# Design review: a minibinder for a Gfa-like protein

## The starting design and how it sat

The target was a Gfa-like protein from Pseudomonadota, possibly a single domain of it, and the binder was a 94-residue helical minibinder.

Target sequence: MHIDGQCHCGFVTYEAEIDPEEVSICYCTDCQQLTGSAFRVTASTPHPSFRLTGGEPKLYIKTADNGRKRLQFFCPECGSPIYTTGEGDDAEEIGIRVGTSNQRRELTPRSQIWCSSALPWINIGKLPGNAED

Starting binder: HHHHFKPSKEYSGDPKLVKLFLELDKALKKKDFEKIRKLFFEIWKLLKKTNDPYVKKDYKYLYRRYKLLAYENGKYPTKPTEAIKKYIEKLKKQ

Predicted complex (target, then binder):
Amino acid sequence: MHIDGQCHCGFVTYEAEIDPEEVSICYCTDCQQLTGSAFRVTASTPHPSFRLTGGEPKLYIKTADNGRKRLQFFCPECGSPIYTTGEGDDAEEIGIRVGTSNQRRELTPRSQIWCSSALPWINIGKLPGNAED
Amino acid sequence: HHHHFKPSKEYSGDPKLVKLFLELDKALKKKDFEKIRKLFFEIWKLLKKTNDPYVKKDYKYLYRRYKLLAYENGKYPTKPTEAIKKYIEKLKKQ
């Protein structure tokens, strides 16, 4: 499935090929803070299948408790989160923030992780989930 | 630099995977970035369905070649940071 998207102000733009089966929700507290929302929705794709088409996102490096780094890319003008990846060899996949895609209505989550951290008022219904990643 | 890729023998009985890996190797040699993008996506979908360490090993090898090639040809998806430059120098020594 081909997608395109942008930050809220339009400065950062991208395109990608994604598999609509690889859309997930994460409820962890880091995702809550990094998105400013109750959860994160991400479409995963291999790095070569993602391309920036305009602008340049700003980088924030998050270090997990195990020392692994997750690179968080967001618009420097409007703050919209755009995508994430690992460092070096861990950069094989790109996690695209579904809310930035023009095809977001077609990007229904197929799985959910860190359900043990979900805020108690959330009900996603019939989606299979994991207590942790 | 000239790279010789041969798929691992342990999955050579899967002609779809072997064909895709060989096509990706050819596309990397020709610097055909549109074809590289499509082939990585097709292989990645199959990779998600397997725990075969030889499929993952060959994918990782070709992915590292892609990163180096993309960097050298101005096709890297973001502005190179110091961390990216350091990683690319590491790949050149492999």
């Amino acid at each position: 499935m081909h997608i395109d998207g942008q930050c809220h102000c339009g400065f950062v733009t991208y395109e990608a090929e994604i598999d609509p089966e690889e859309v997930s929700i994460c409820y962890c507290t880091d995702c809550q803070q990094l998105t400013g929302s109750a959860f994160r929705v991400t479409a995963s794709t291999p790095h070569p299948s993602f391309r920036l088409t305009g602008g340049e996102p700003k980088l924030y490096i998050k270090t997990a408790d195990n020392g692994r780094k997750r690179l968080q890319f967001f618009c420097p003008e409007c703050g919209s989160p755009i995508y994430t990846t690992g460092e070096g060899d861990d950069a094989e996949e790109i996690g695209i923030r579904v809310g930035t895609s023009n095809q977001r209505r077609e990007l229904t989550p197929r799985s959910q992780i860190w359900c043990s951290s979900a805020l108690p008022w959330i009900n996603i219904g019939k989606l299979p989930g994991n207590a942790e990643d | 630099h000239h790279h010789h890729f041969k798929p691992s023998k342990e999955y050579s009985g899967d002609p779809k995977l072997v064909k895709l890996f060989l096509e990706l190797d050819k596309a990397l040699k020709k610097k055909d970035f549109e074809k590289i993008r499509k082939l990585f996506f097709e292989i990645w979908k199959l990779l998600k369905k397997t725990n075969d360490p030889y499929v993952k090993k060959d994918y990782k090898y070709l992915y590292r070649r892609y990163k180096l090639l993309a960097y050298e040809n101005g096709k890297y998806p973001t502005k190179p940071t110091e961390a990216i430059k350091k990683y690319i120098e590491k790949l050149k020594k492999q």

Every structure and effect on binding here was computed, so each is a presumably sensible guess rather than a measurement.

Binder helix 2 laid Phe40, Phe41 and Trp44 across the target's Glu17 to Glu22 and Ser44 to Ser49 segments. Helix 3 brought Tyr63 and Tyr66 against target Pro48 and paired Arg64 with target Asp89. The following loop, through Pro77, Thr78 and Lys79, reached target His47, Leu52, Tyr83 and Glu56. From helix 4, Tyr87 hydrogen-bonded to target Asp89.

Each design below was made by editing the best binder so far, called the parent, and was compared with it.

## The faces of helices 2 and 3

The first design combined Trp44Asn, Tyr63Asn and Pro77Tyr. Trp44 had covered target Asp19, Glu22 and Ser44 through Pro46 and hydrogen-bonded to target Glu93, while Tyr63 and Pro77 both met target His47. Predicted affinity fell, and the parent was kept. The binder could not be placed reliably, so its new contacts were unknown. Trading large rings for small amides probably cost buried surface, though no single edit could be blamed.

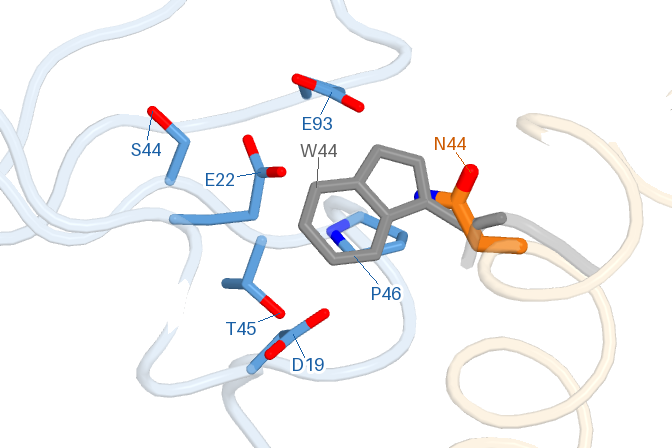
Trp44Asn beside target Asp19, Pro46 and Glu93, with the old side chain in gray, the new one in orange and target residues in blue. These views use one predicted model apiece and draw its polar contacts as dashes; the text counts only contacts that most of the models share.

Arg64Lys changed the helix 3 residue that formed a salt bridge with target Asp89. The edit was predicted to be neutral and was not adopted. Lysine made the same bridge, suggesting that either positive side chain could serve there.

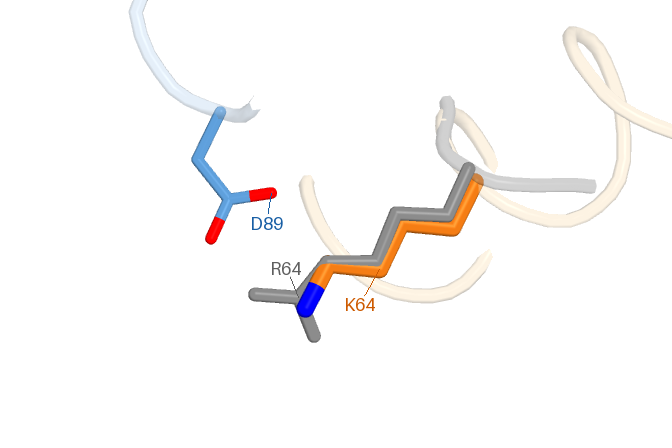
Arg64Lys with target Asp89.

Trp44Ile, Tyr63Arg and Tyr87Gln replaced the rings lying on target Pro46, Pro48 and Gly88, respectively. Together they were predicted to be deleterious, and the parent stood. Again there was no trustworthy bound arrangement to inspect. The loss of broad aromatic surfaces was a plausible cause, but the edits were not separated.

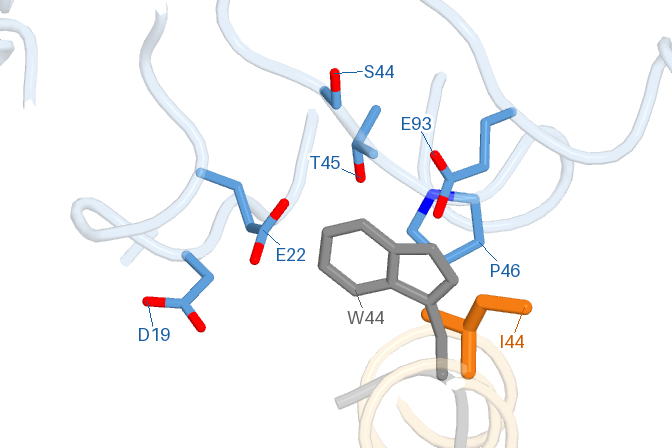
Trp44Ile among target Asp19, Glu22, Pro46 and Glu93.

## Helix 4 and the middle of helix 2

Ile84Glu put a negative charge on helix 4, where the isoleucine had made no consistent contact with the target. Predicted affinity rose sharply, and this design became the parent. The glutamate had no consistent partner either. Elsewhere, Arg37 gained a hydrogen bond to the backbone of target Ser49, and Lys60 settled against target Asp89. The local contacts did not explain the gain, which may have come indirectly through the way the binder sat.

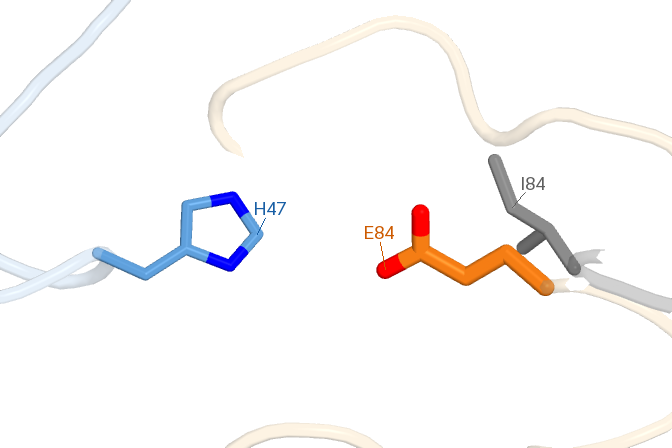
Ile84Glu with target His47.

Trp44Ser, made alone, removed the helix 2 indole that stretched from target Asp19 across Pro46 to Glu93. It was predicted to be strongly deleterious and was dropped. Serine reached only target Pro46, and neighboring Phe41 lost its hold on target Pro46 and Ser49. Tryptophan offers a wide, flat surface together with a hydrogen-bond donor, and serine was probably far too short to replace it.

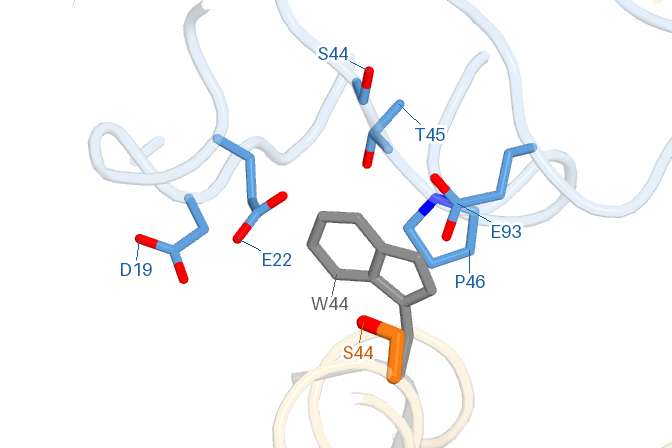
Trp44Ser with target Asp19, Glu22, Ser44, Thr45, Pro46 and Glu93.

Next door, Lys45Tyr replaced a lysine resting against target Asp19. Predicted affinity decreased, so the lysine stayed. Tyrosine still touched that aspartate, while binder Lys48 switched its salt bridge from target Glu93 to Glu22. A positive charge likely suited this acidic patch better than a neutral ring.

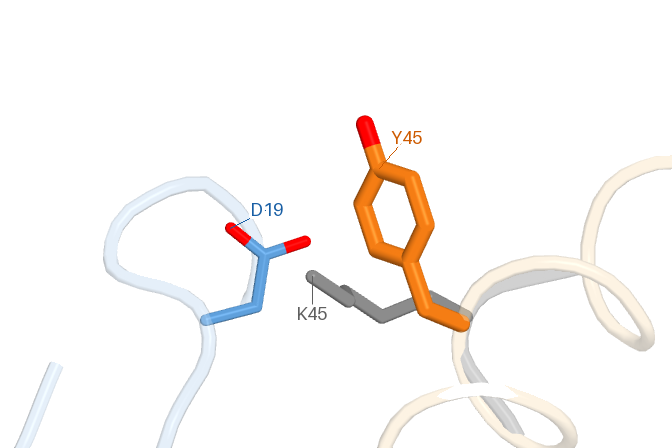
Lys45Tyr next to target Asp19.

## Around target His47 and the Gly88 loop

Lys67Leu altered a helix 3 residue that hydrogen-bonded to the backbone of target Gly88. Predicted affinity was essentially unchanged, and the parent was retained. Leucine only grazed target His47, while Arg37 found new partners in target His2 and Glu17. The lysine's bond was apparently either dispensable or offset by that rearrangement.

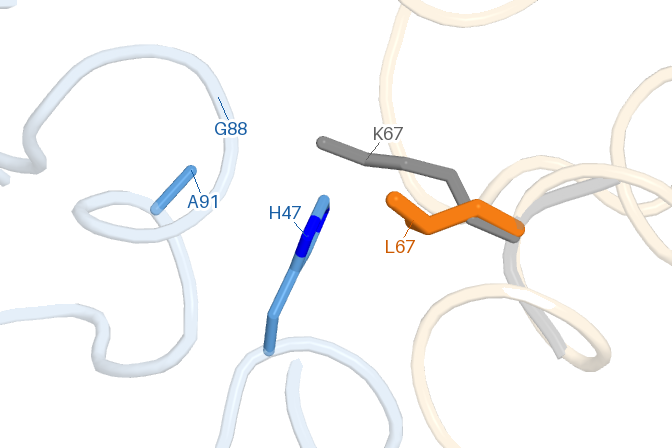
Lys67Leu with target His47, Gly88 and Ala91.

Glu84Gln removed the charge but kept the shape of a side chain that had no regular target partner. The result was a steep fall in predicted affinity, and Glu84 remained. Glutamine brushed target Leu71 and Thr85, and Arg37 lost its bond to the backbone of target Ser49. The comparison suggested that the carboxylate itself mattered, although the contacts did not show why.

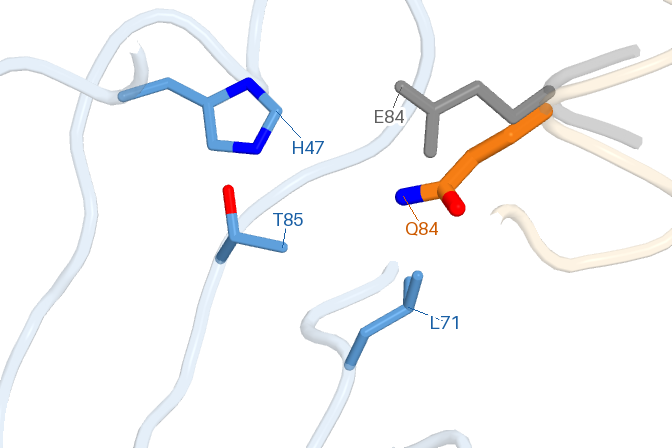
Glu84Gln with target His47, Leu71 and Thr85.

Phe41Ser, Tyr63Phe and Ala83Leu came together. Phe41 had covered target Glu17 through Asp19, Pro46 and Ser49. Tyr63 had hydrogen-bonded to target His47 and Ala91, and Ala83 had skimmed target Glu87. This set was predicted to be highly deleterious and was discarded. Ser41 made only a backbone hydrogen bond to target Ser49, and Trp44 lost part of its footprint. Phe63 stayed seated and Leu83 remained marginal, making the missing Phe41 ring a likely but unproven cause.

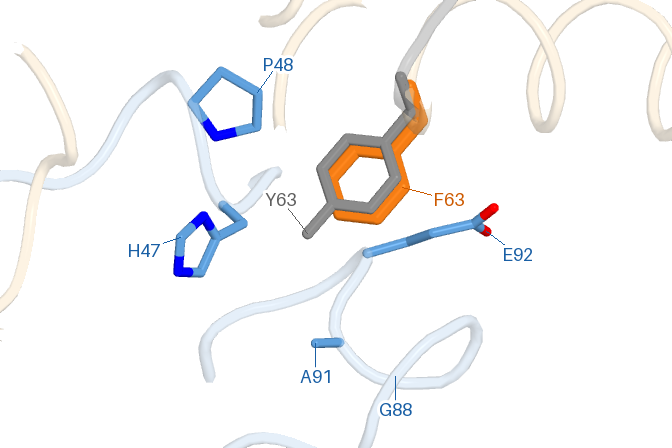
Tyr63Phe, one of the combined edits, with target His47, Pro48, Ala91 and Glu92.

Tyr63Phe was then made alone, removing the hydroxyl from a residue bonded to target His47 and the target Ala91 backbone. Predicted affinity increased greatly, and the edit was carried forward. The ring lay against target His47, Pro48, Ala91 and Glu92. Thr78 also gained contact with target Tyr83, and Glu84 bonded to the backbone of target Gly88. Perhaps burying the hydroxyl had cost more than its hydrogen bonds repaid, and the plain ring fitted more easily.

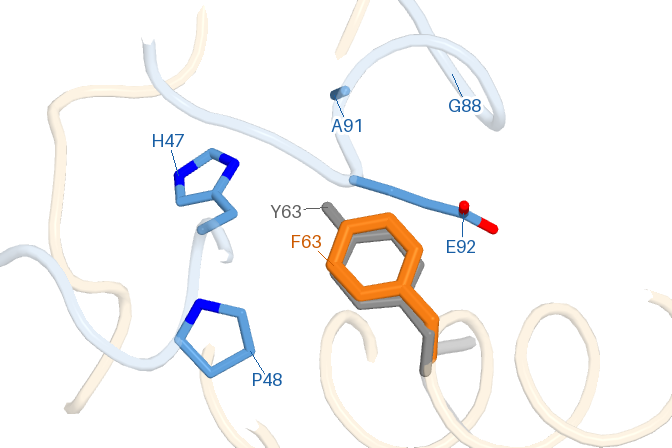
Tyr63Phe alone, with target His47, Pro48, Gly88, Ala91 and Glu92.

## Helix 3 and the loop that follows it

Lys60Arg changed a helix 3 lysine that leaned on target Asp89. It was predicted to be neutral, leaving the parent in place. Arginine formed salt bridges with target Asp89 and Glu92. Such pairs compete with water at a protein surface, which may be why they brought no clear gain.

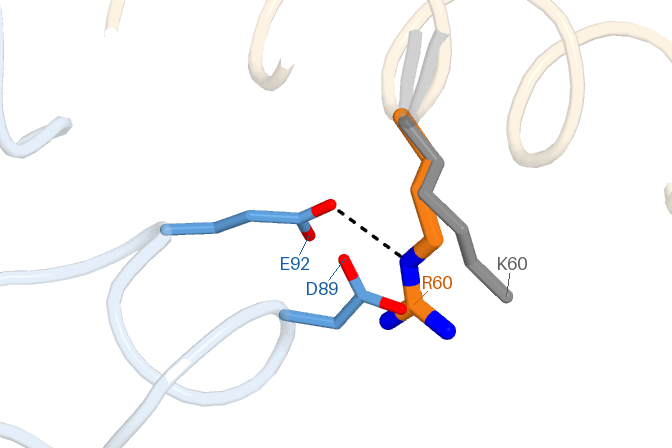
Lys60Arg with target Asp89 and Glu92.

Another design joined Lys60Arg with Tyr66Trp and Thr78Ile. Lys60 had touched target Asp89, and Tyr66 target Pro48. Thr78 had hydrogen-bonded to target His47 while nestling against target Phe50, Leu52 and Tyr83. Predicted affinity fell heavily, and the set was rejected. Arg60 made its bridges and Trp66 met target His47 and Pro48, but Ile78 had only a glancing contact with target Leu71. The loop seemed to have left its seat, though the responsible edit was uncertain.

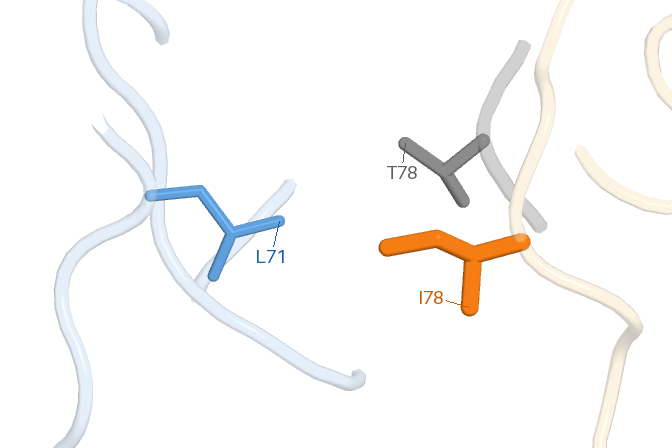
Thr78Ile near target Leu71, with the old binder laid onto the new pose.

Thr78Ile by itself exchanged the hydroxyl-bearing partner of target His47 for a similarly branched, nonpolar residue. This was predicted to be deleterious, and threonine was kept. Isoleucine still contacted target Phe50, Leu52 and Tyr83, but the hydrogen bond was gone. The site appeared to need a small polar group as well as hydrophobic contact.

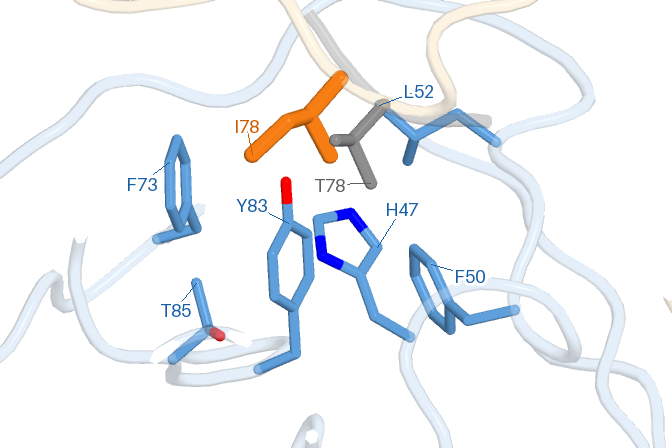
Thr78Ile alone, with target His47, Phe50, Leu52 and Tyr83.

Lys60Arg and Tyr66Trp, at the positions facing target Asp89 and Pro48, were next combined with Lys79Pro. Lys79 had formed a salt bridge with target Glu56. The combination was predicted to be beneficial, and all three edits entered the parent. Pro79 fitted against target Leu52, Glu56, Pro57 and Phe73. Arg60 bridged to target Asp89 and Glu92, and Trp66 covered target His47 and Pro48. Proline may have stiffened the loop while filling a largely nonpolar patch, but neither it nor Trp66 was tested alone, so the credit belonged to the set.

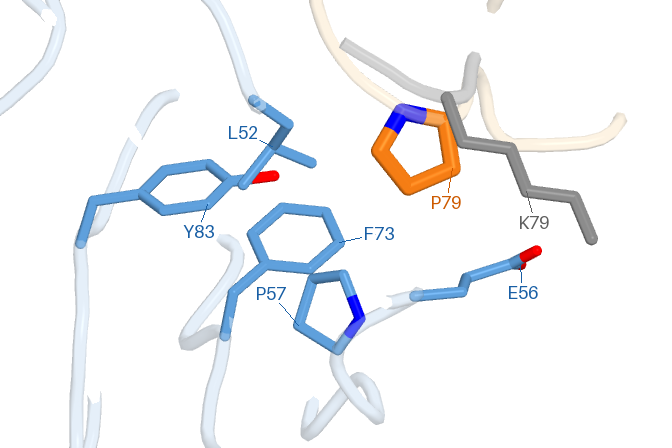
Lys79Pro with target Leu52, Glu56, Pro57 and Phe73.

## Contacts with target Glu87 to Asp89 and Pro48

Glu84Ala shortened a side chain that by now touched target Glu87 and bonded to the backbone of target Gly88. Predicted affinity decreased, and the edit was set aside. Alanine made no lasting target contact, while Lys67 took up a bond to the same target glycine. Losing the glutamate's reach and charge probably accounted for the decrease.

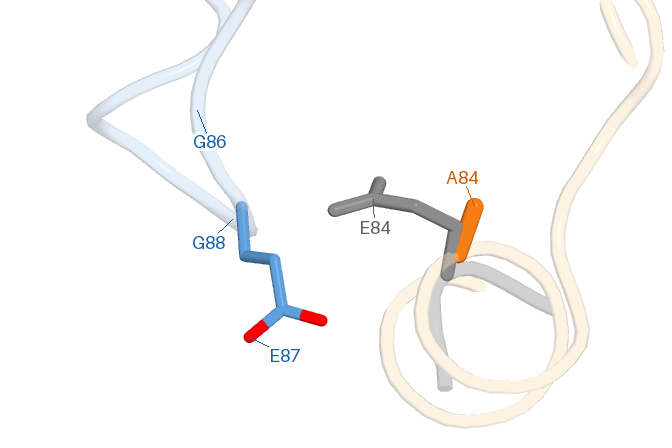
Glu84Ala beside target Gly86, Glu87 and Gly88.

Phe40Leu, Arg64Gln and Glu84Ser changed residues that had engaged target Pro48, Asp89 and Gly88, respectively. A large fall in predicted affinity followed, and the parent was unchanged. Leu40 still met target Pro48, Gln64 reduced the salt bridge to a hydrogen bond, and Ser84 lost touch with the target. The result fitted the earlier preference for Glu84, but any of the three edits could have contributed.

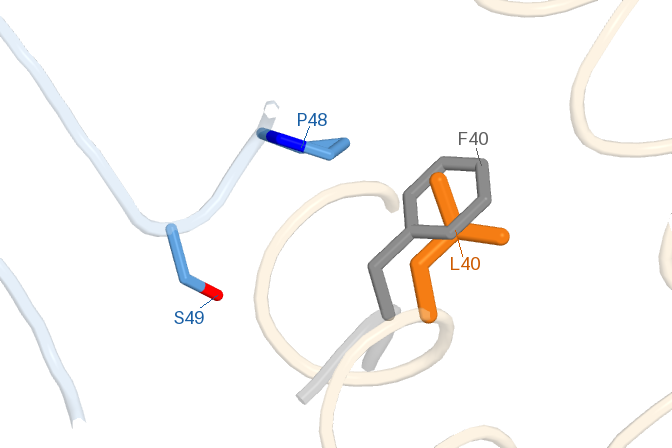
Phe40Leu with target Pro48 and Ser49.

## Helix 1, the loop and the edge of helix 3

Pro15Lys edited a helix 1 position with no persistent target contact. Predicted affinity held level, and the edit was not taken up. Lysine likewise found no partner, as might be expected away from the interface.

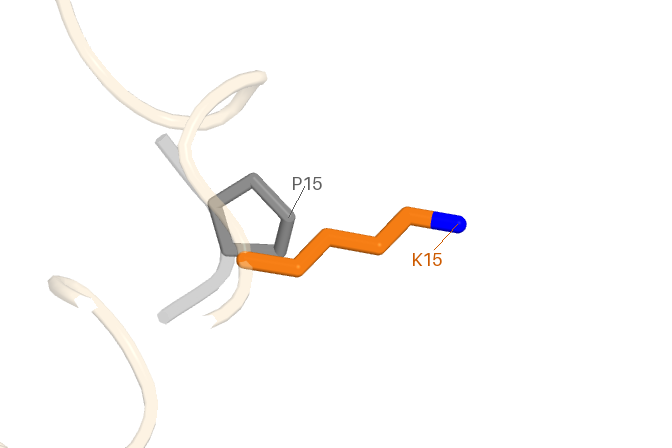
Pro15Lys, with no target residue close enough to draw.

Thr78Met lengthened the loop residue that bonded to target His47 and touched target Phe50 and Tyr83. The edit was predicted to be deleterious and was left out. Methionine reached target His47, Phe73, Tyr83 and Thr85 without making the hydrogen bond, and Pro77 lost its backbone pairing with target Leu52. As with isoleucine, the missing hydroxyl probably mattered, and the extra length may have nudged the loop aside.

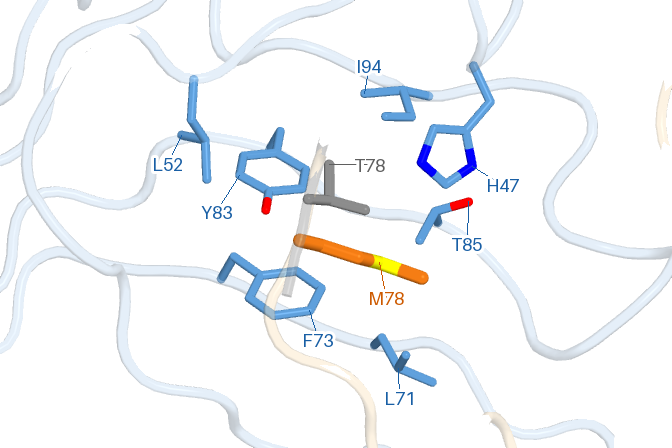
Thr78Met among target His47, Phe73, Tyr83 and Thr85.

Tyr59Gln replaced a helix 3 ring that lay against target Glu92. Predicted affinity fell, and tyrosine was retained. Glutamine hardly reached that glutamate, suggesting that the ring had supplied useful surface at the edge of the interface.

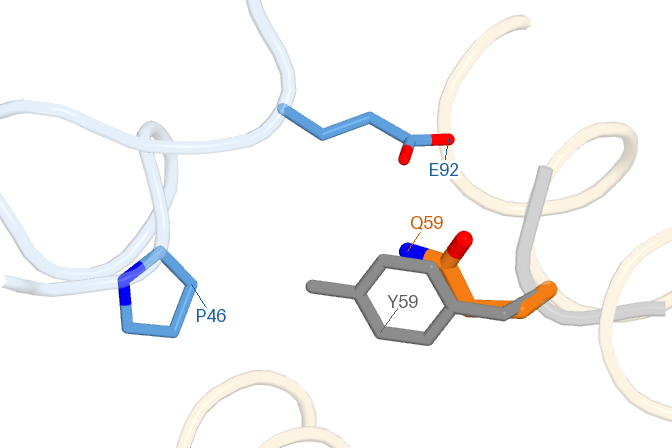
Tyr59Gln with target Pro46 and Glu92.

## The whole interface

The best design carried Ile84Glu, Tyr63Phe and the joint set of Lys60Arg, Tyr66Trp and Lys79Pro. Its predicted affinity was far above that of the starting design, and its interface was modelled with confidence.

Final binder: HHHHFKPSKEYSGDPKLVKLFLELDKALKKKDFEKIRKLFFEIWKLLKKTNDPYVKKDYRYLFRRWKLLAYENGKYPTPPTEAEKKYIEKLKKQ

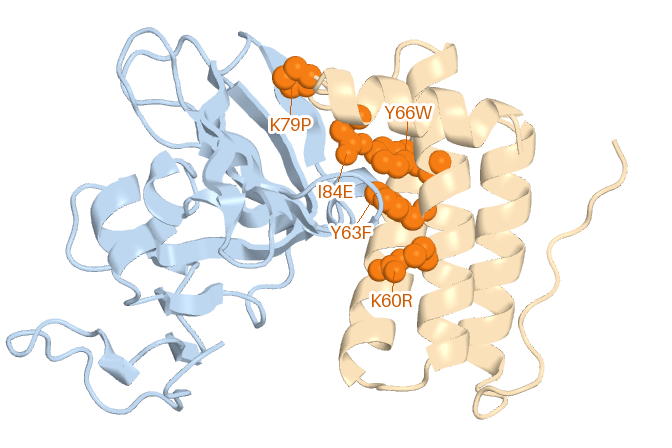
The final complex, with the target in pale blue, the binder in pale orange and side chains that differ from the start as orange spheres.

The predictions favored an aromatic center around target Pro46 and Pro48. The clearest evidence was for tryptophan at binder position 44 and phenylalanine over tyrosine at 63, with support for Tyr59 at the edge. Phe40, Phe41 and Trp66 completed that surface, although those positions were only edited in combinations. In the binder's loop, the predictions favored a small hydrogen-bonding threonine at 78, facing target His47, and Pro79 in company with Arg60 and Trp66.

Along the target's acidic rim, binder Lys45 was preferred to tyrosine, while lysine and arginine served about equally at 60 and 64. Binder position 84 favored glutamate over every alternative tried, for reasons the contacts only partly explained. On these predictions, the edits to avoid were shrinking the central rings, placing a larger nonpolar side chain at 78 and removing the charge at 45 or 84.